Target, a DUF6017 domain-containing protein from Bacillota: MDDPMRIIKQYENYLREKLSIDILIQSNPYEVGRINEIFDLMVDVLCSTAKTIRISGDDKPVDVVKAQFMKIDSGHMEYVLDCLKNQITDIRNVKQYLLATIYNAPLTIDHYYTAKVSYDMAHWKETV

Starting nanobody, numbered sequentially along its chain: QVQLVESGGGLVQAGGSLRLSCAASGYLSRFAIVGWYRQAPGKERELVAGINIETGNTYYADSVKGRFTISRDNAKNTVYLQMNSLKPEDTAVYYCAALDYDDLDTMYWGQGTQVTVSS

Folding the sequences together gives this model.
Amino acid sequence: MDDPMRIIKQYENYLREKLSIDILIQSNPYEVGRINEIFDLMVDVLCSTAKTIRISGDDKPVDVVKAQFMKIDSGHMEYVLDCLKNQITDIRNVKQYLLATIYNAPLTIDHYYTAKVSYDMAHWKETV
Amino acid sequence: QVQLVESGGGLVQAGGSLRLSCAASGYLSRFAIVGWYRQAPGKERELVAGINIETGNTYYADSVKGRFTISRDNAKNTVYLQMNSLKPEDTAVYYCAALDYDDLDTMYWGQGTQVTVSS
């Protein structure tokens, strides 16, 4: 049987590789502090022994939150970082904002990238 | 050999406080995570709190969040558990444990210290 502290360290190691943290930092050198904050929050959630986690004013079963967090990859991390750049000045509870943004990322990322691809295609043609 | 020595246990009334110490025989940096487990009679041992030595990140069981605080003093090679607002259900033997930094299959354990919280 795996010990809880071993499980915590295994999640830390797993997430660091899955999210490609080193590559993400290389691509976003001015965002290192934010990347580490998101990483630490994700480890805390995945290792949580709570029955529920409050997200957007709603107490969600911890297993539901963990399932959503397990869907996160490096592309979702880039998405979360972009969301924070656009929302930074009015955030009273950064932890709660991050929880909600990460939790919803699997649903919202396709809409975001569809709009971004359309924008980049138009602007690529204009700048070449 | 690695040795972990707990101290600070005892008898306290509900609502009271205790501070546990775990002194390591070597540098804390040889450990990935150091933490406190507890085991009450007839119950399974559970992780109460842990601290990642390299990063300082902390972990708490839901039953103790807001009441217990884990911390470390690297100069003294000691990890602390501050226990406030103690409840009778906190009564247990508390064990210091450390996960080896280089070999995650290796854990070190203290002998345990009794904490008893009376009504």
């Amino acid at each position: 049987m795996d010990d809880p502290m071993r499980i915590i360290k295994q999640y830390e190691n797993y997430l660091r590789e899955k999210l490609s943290i080193d590559i993400l930092i290389q691509s976003n050198p001015y965002e290192v502090g934010r990347i580490n904050e998101i990483f630490d929050l994700m480890v805390d959630v995945l290792c949580s022994t709570a029955k529920t986690i409050r997200i957007s004013g709603d107490d969600k079963p911890v297993d539901v939150v963990k399932a959503q967090f397990m869907k996160i990859d490096s592309g979702h991390m880039e998405y979360v970082l972009d969301c924070l750049k656009n929302q930074i000045t009015d955030i009273r509870n950064v932890k709660q904002y991050l929880l909600a943004t990460i939790y919803n990322a699997p649903l919202t990322i396709d809409h975001y990238y569809t709009a971004k691809v359309s924008y980049d295609m138009a602007h690529w043609k204009e700048t070449v | 050999q690695v040795q972990l020595v707990e101290s600070g246990g005892g008898l306290v009334q509900a609502g009271g406080s205790l501070r546990l110490s775990c002194a390591a025989s070597g540098y804390l940096s040889r450990f990935a995570i150091v933490g406190w487990y507890r085991q009450a009679p007839g119950k399974e041992r559970e992780l109460v709190a842990g601290i990642n030595i390299e990063t300082g990140n902390t972990y708490y069981a839901d039953s103790v969040k807001g009441r217990f605080t884990i911390s470390r003093d690297n100069a003294k090679n000691t990890v602390y558990l501050q226990m406030n607002s103690l409840k009778p259900e906190d009564t247990a033997v508390y064990y210091c444990a450390a996960l080896d930094y280089d070999d995650l299959d290796t854990m070190y354990w203290g002998q345990g210290t009794q904490v008893t919280v009376s009504s």

The site was largely helical. The target's Pro4, Met5 and Ile8 formed a hydrophobic patch amid charged residues, including Asp3, Arg6, Lys9 and Glu12, with a second helical stretch alongside. The nanobody used all three CDRs, plus framework residues Tyr37 and Leu47. All structures and binding changes here were computed, not measured.

The first mutant, p.Gly35Ala, changed a CDR1 glycine that grazed target Met5. Carrying it, the binder was predicted to bind far worse than the reference (the best design so far, here the starting one). No reliable binding pose emerged, suggesting little room for even a methyl group.

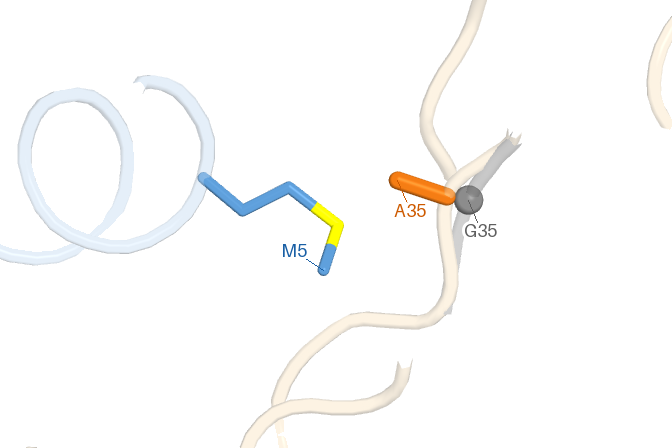
p.Gly35Ala overlaid on the reference pose near target Met5, with the old residue gray, the new orange and target residues blue. Each close-up shows one of several predicted models, with close polar atoms joined by dashes; only those that persist from model to model count as bonds in the text.

In CDR3, p.Met107Trp replaced a methionine resting against target Asp3. Following this replacement, the binder was predicted to bind much more weakly. It could not be placed confidently; perhaps a rigid indole did not fit where a flexible chain had.

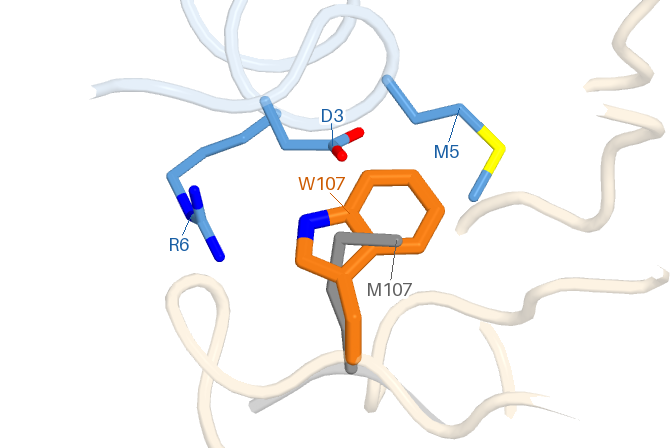
p.Met107Trp overlaid on the reference pose near target Asp3, Met5 and Arg6.

In CDR2, p.Tyr59Trp altered a ring lying against target Ile8. The effect on predicted binding was strongly detrimental. The pose became uncertain, possibly because of the extra bulk or the missing hydroxyl.

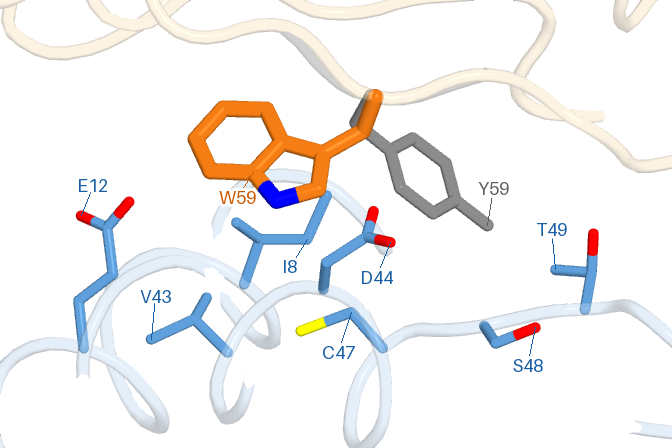
p.Tyr59Trp overlaid on the reference pose near target Ile8, Glu12, Val43 and Asp44.

The mutant p.Gly35Pro/p.Leu104Ile changed the glycine beside target Met5 and a CDR3 leucine that touched target Lys9 and hydrogen-bonded through its backbone to target Arg6. Carrying both, the binder was expected to bind far worse than the reference. No dependable pose remained, and this pair could not show which replacement was responsible.

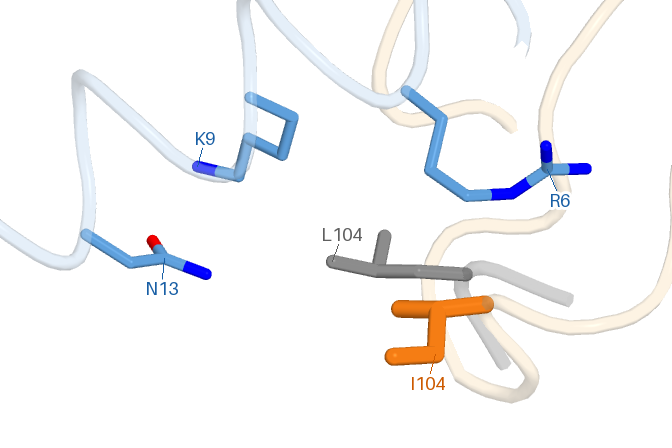
p.Leu104Ile overlaid on the reference pose near target Arg6, Lys9 and Asn13.

Next, p.Ile33Leu/p.Thr58Ala changed a CDR1 isoleucine nestled against target Met5, Ile8 and Lys9, and a CDR2 threonine that brushed target Asp44. Following these replacements, the binder was predicted to bind more strongly, and it became the reference. Its Leu33 kept the same partners, while Ala58 made no persistent contact. Leucine's shape may have fitted better, but the contacts did not explain the gain, and neither replacement was tested alone.

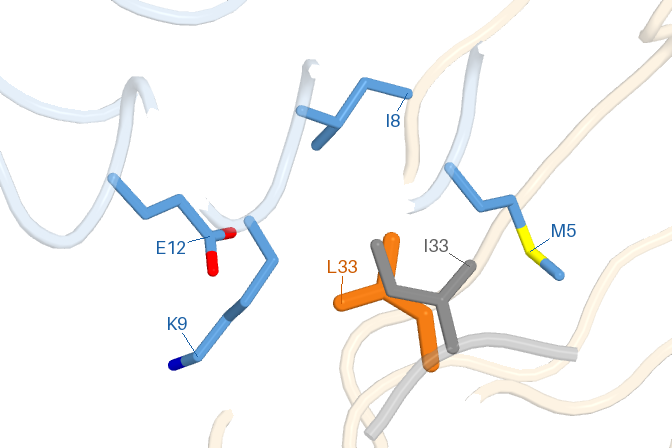
p.Ile33Leu with target Met5, Ile8, Lys9 and Glu12.

The replacement p.Leu104Tyr exchanged the leucine contacting target Arg6 and Lys9. Its effect on computed binding was roughly neutral, so the reference stood. Tyr104 kept both interactions and hydrogen-bonded to target Asn13, while binder Leu99 and Met107 met target Arg6. Binder Lys65 also approached target Lys95, a repulsion that may have offset those additions.

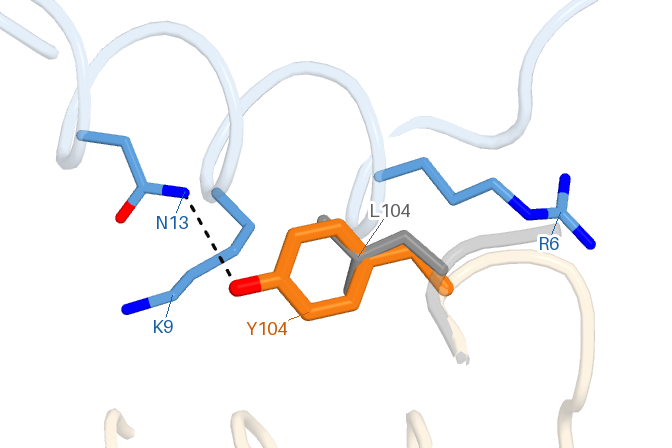
p.Leu104Tyr with target Arg6, Lys9 and Asn13.

In CDR2, p.Asn57Lys replaced an asparagine that leaned on target Asp40 and hydrogen-bonded to it. Carrying the lysine, the binder was predicted to bind better than the reference and took its place. Lys57 lost the hydrogen bond but still lay against Asp40, and it formed a salt bridge with target Asp44. A long, positive side chain probably suited this acidic stretch.

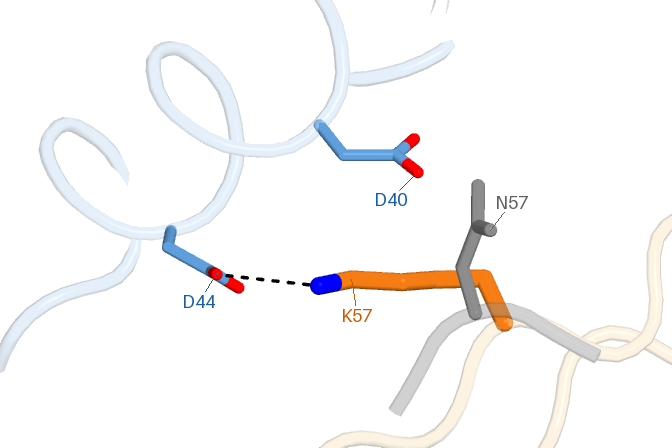
p.Asn57Lys with target Asp40 and Asp44.

The mutant p.Asn52Tyr/p.Leu104Val changed a CDR2 asparagine hydrogen-bonded to target Glu12, along with the leucine on target Lys9. Following this pair, modelled binding was much weaker. There was no trustworthy pose to inspect; a ring replacing the small amide or a shorter side chain at 104 could each have contributed.

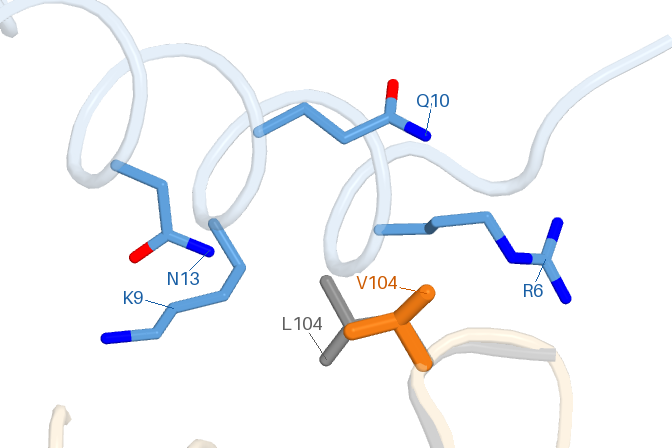
p.Leu104Val overlaid on the reference pose near target Arg6, Lys9, Gln10 and Asn13.

Then p.Lys57Asn/p.Leu104Glu replaced the lysine paired with target Asp44 and the leucine against target Lys9. The predicted effect on binding was strongly detrimental. Asn57 traded the salt bridge for its old hydrogen bond to target Asp40. Glu104 kept the backbone bond to target Arg6 and reached target Asn13, but lost the packing on Lys9, while binder Met107 shifted from target Met5 to Arg6. Undoing the earlier gain probably explained part of the loss, and the glutamate found no compensating salt bridge.

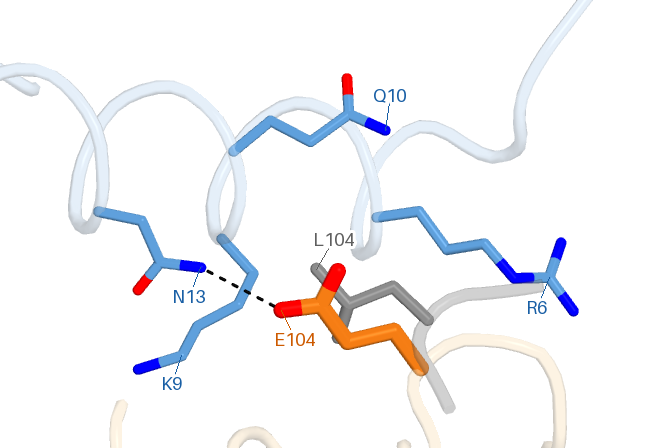
p.Leu104Glu with target Arg6, Lys9, Gln10 and Asn13.

With p.Asn52Ile/p.Lys57Asn, the binder's polar partners for target Glu12 and Asp44 both changed. Carrying these, it was expected to bind far worse than the reference. Its placement was uncertain. Earlier designs had docked with Asn57, so suspicion fell on Ile52, whose side chain cannot hydrogen-bond.

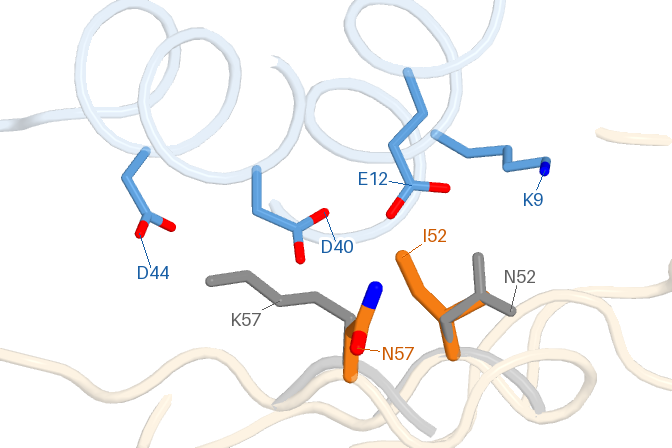
p.Asn52Ile/p.Lys57Asn overlaid on the reference pose near target Lys9, Glu12, Asp40 and Asp44.

The single replacement p.Lys57Gly removed the side chain spanning target Asp40 and Asp44. Following it, the binder was predicted to bind more weakly. Gly57 only skimmed Asp40. Binder Tyr59 gained packing on target Glu12, and binder Lys65 paired with Asp44 but also neared target Lys95. These adjustments apparently did not make up for Lys57.

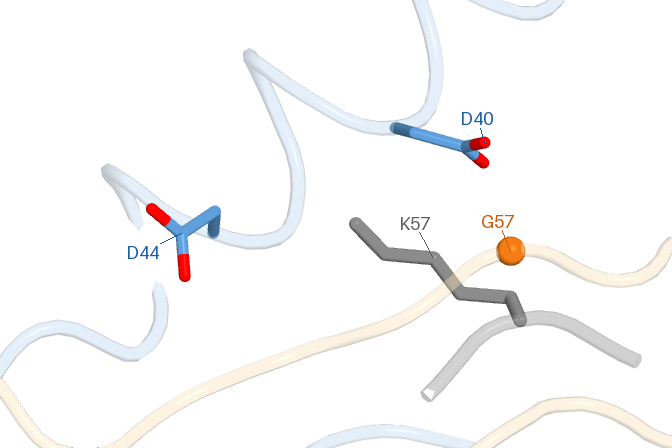
p.Lys57Gly with target Asp40 and Asp44.

In p.Tyr59Phe/p.Leu99Val, the outgoing tyrosine by now touched target Ile8 and Val43 and hydrogen-bonded to Glu12, while the CDR3 leucine touched target Lys9. The effect on modelled binding was strongly detrimental. Phe59 kept the packing without the hydrogen bond, Val99 met target Met5 and Arg6 instead of Lys9, and binder Met107 left Met5. The missing hydroxyl was a plausible cause, though inseparable from the CDR3 changes.

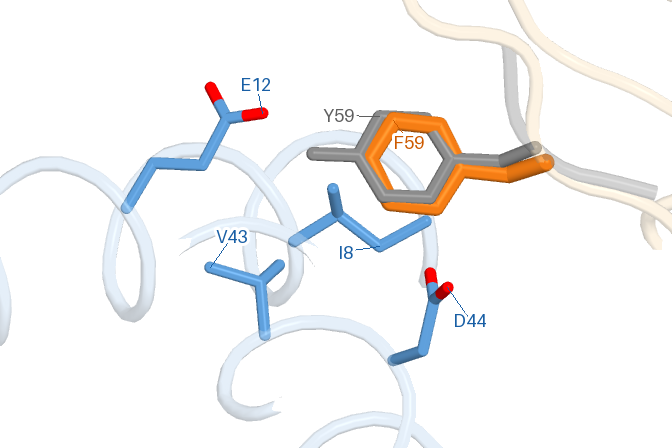
p.Tyr59Phe with target Ile8, Glu12, Val43 and Asp44.

The mutant p.Leu33Phe/p.Tyr59Phe changed that tyrosine together with the leucine on target Met5, Ile8 and Lys9. Carrying both, the binder was predicted to bind far worse than the reference. Phe33 kept those partners and added target Glu12, to which Phe59 again made no hydrogen bond. The repeated loss pointed toward the hydroxyl, although crowding by Phe33 remained possible.

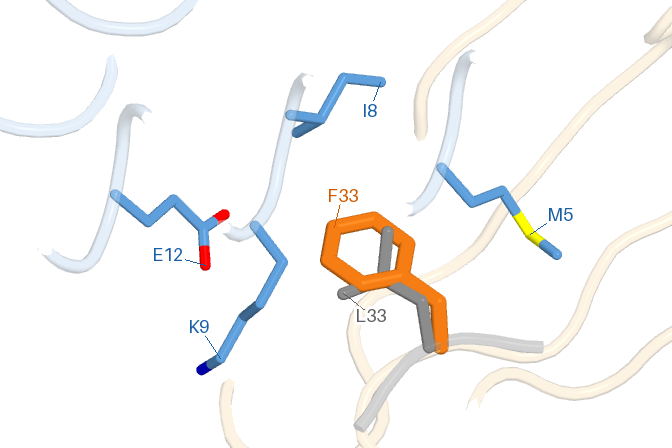
p.Leu33Phe with target Met5, Ile8, Lys9 and Glu12.

The replacement p.Gly35Val put a branched side chain on the position bordering target Met5. Following it, computed binding was much weaker. No convincing pose was found, consistent with the tight space suggested by alanine.

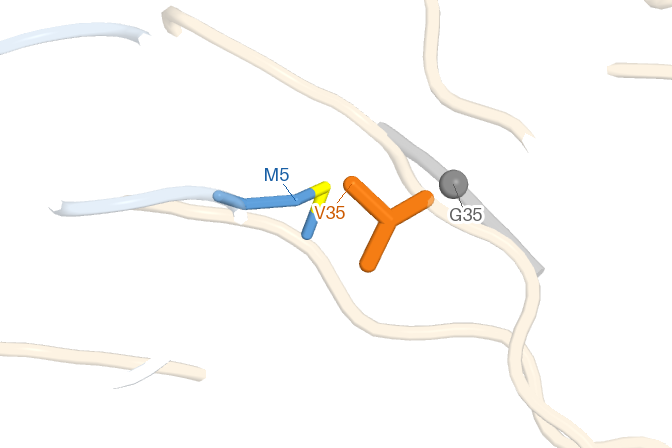
p.Gly35Val overlaid on the reference pose near target Met5.

In p.Gly35His/p.Lys57His, histidines replaced the glycine near target Met5 and the lysine bridging to target Asp44. The effect on predicted binding was strongly detrimental, and the pose was unresolved. Bulk at 35 may have sufficed, though a mostly neutral histidine would also substitute poorly for lysine.

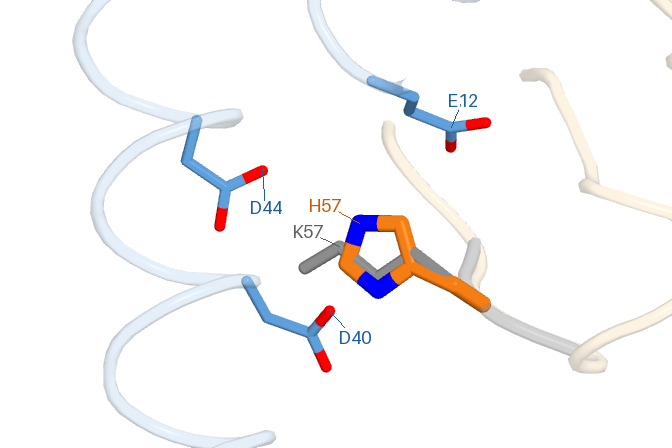
p.Lys57His overlaid on the reference pose near target Glu12, Asp40 and Asp44.

The mutant p.Gly35Pro changed only the glycine next to target Met5. Carrying it, the binder was expected to bind far worse than the reference, and it lacked a reliable pose. Proline was thus disruptive without any change at 104, probably through crowding or backbone strain.

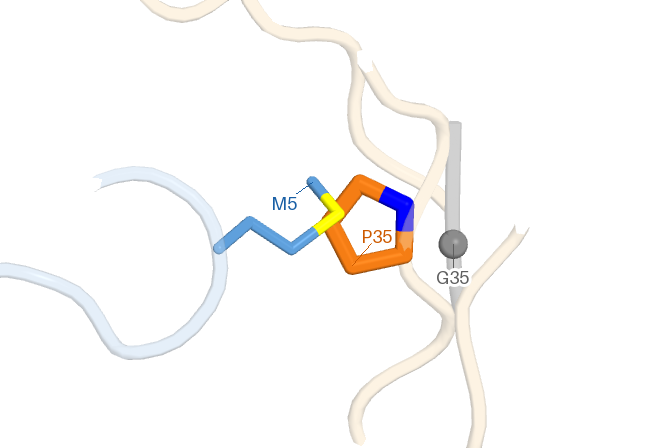
p.Gly35Pro overlaid on the reference pose near target Met5.

The best design overall carried p.Ile33Leu/p.Asn57Lys/p.Thr58Ala. It was predicted to bind far better than the starting nanobody, with moderate confidence in its modelled interface.

Its sequence: QVQLVESGGGLVQAGGSLRLSCAASGYLSRFALVGWYRQAPGKERELVAGINIETGKAYYADSVKGRFTISRDNAKNTVYLQMNSLKPEDTAVYYCAALDYDDLDTMYWGQGTQVTVSS

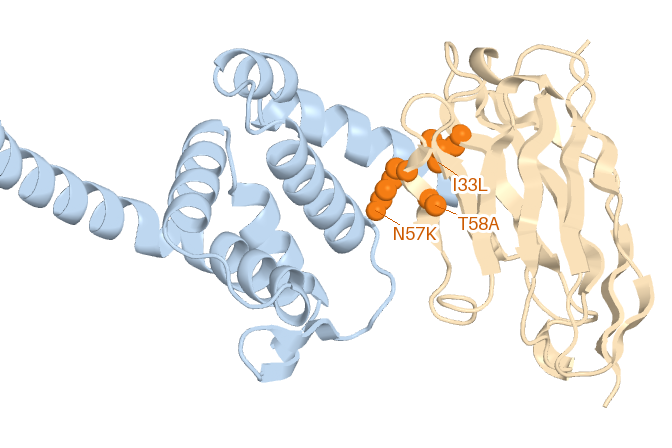
The final complex, with the target pale blue, the binder pale orange and the p.Ile33Leu/p.Asn57Lys/p.Thr58Ala side chains as orange spheres.

The predictions favored a binder that covered the target's hydrophobic patch closely and paired with the surrounding charges. Binder Leu33, Tyr37, Leu47, Tyr59 and Met107 covered the patch, while Ala32, Leu99 and Leu104 lay along target Lys9. Around these, binder Tyr37 hydrogen-bonded to target Asp3, binder Asn52 and Tyr59 to target Glu12, and binder Asp105 formed a salt bridge with target Arg6.

The clearest preferences were lysine at binder position 57, facing target Asp40 and Asp44, and glycine at 35. Leucine at 33 was favored in company with alanine at 58, and position 104 accepted leucine or tyrosine. The predictions argued against any side chain at 35, against tryptophan at 59 or 107 and, less certainly because other replacements came along, against removing the hydrogen-bond donors at 52 and 59.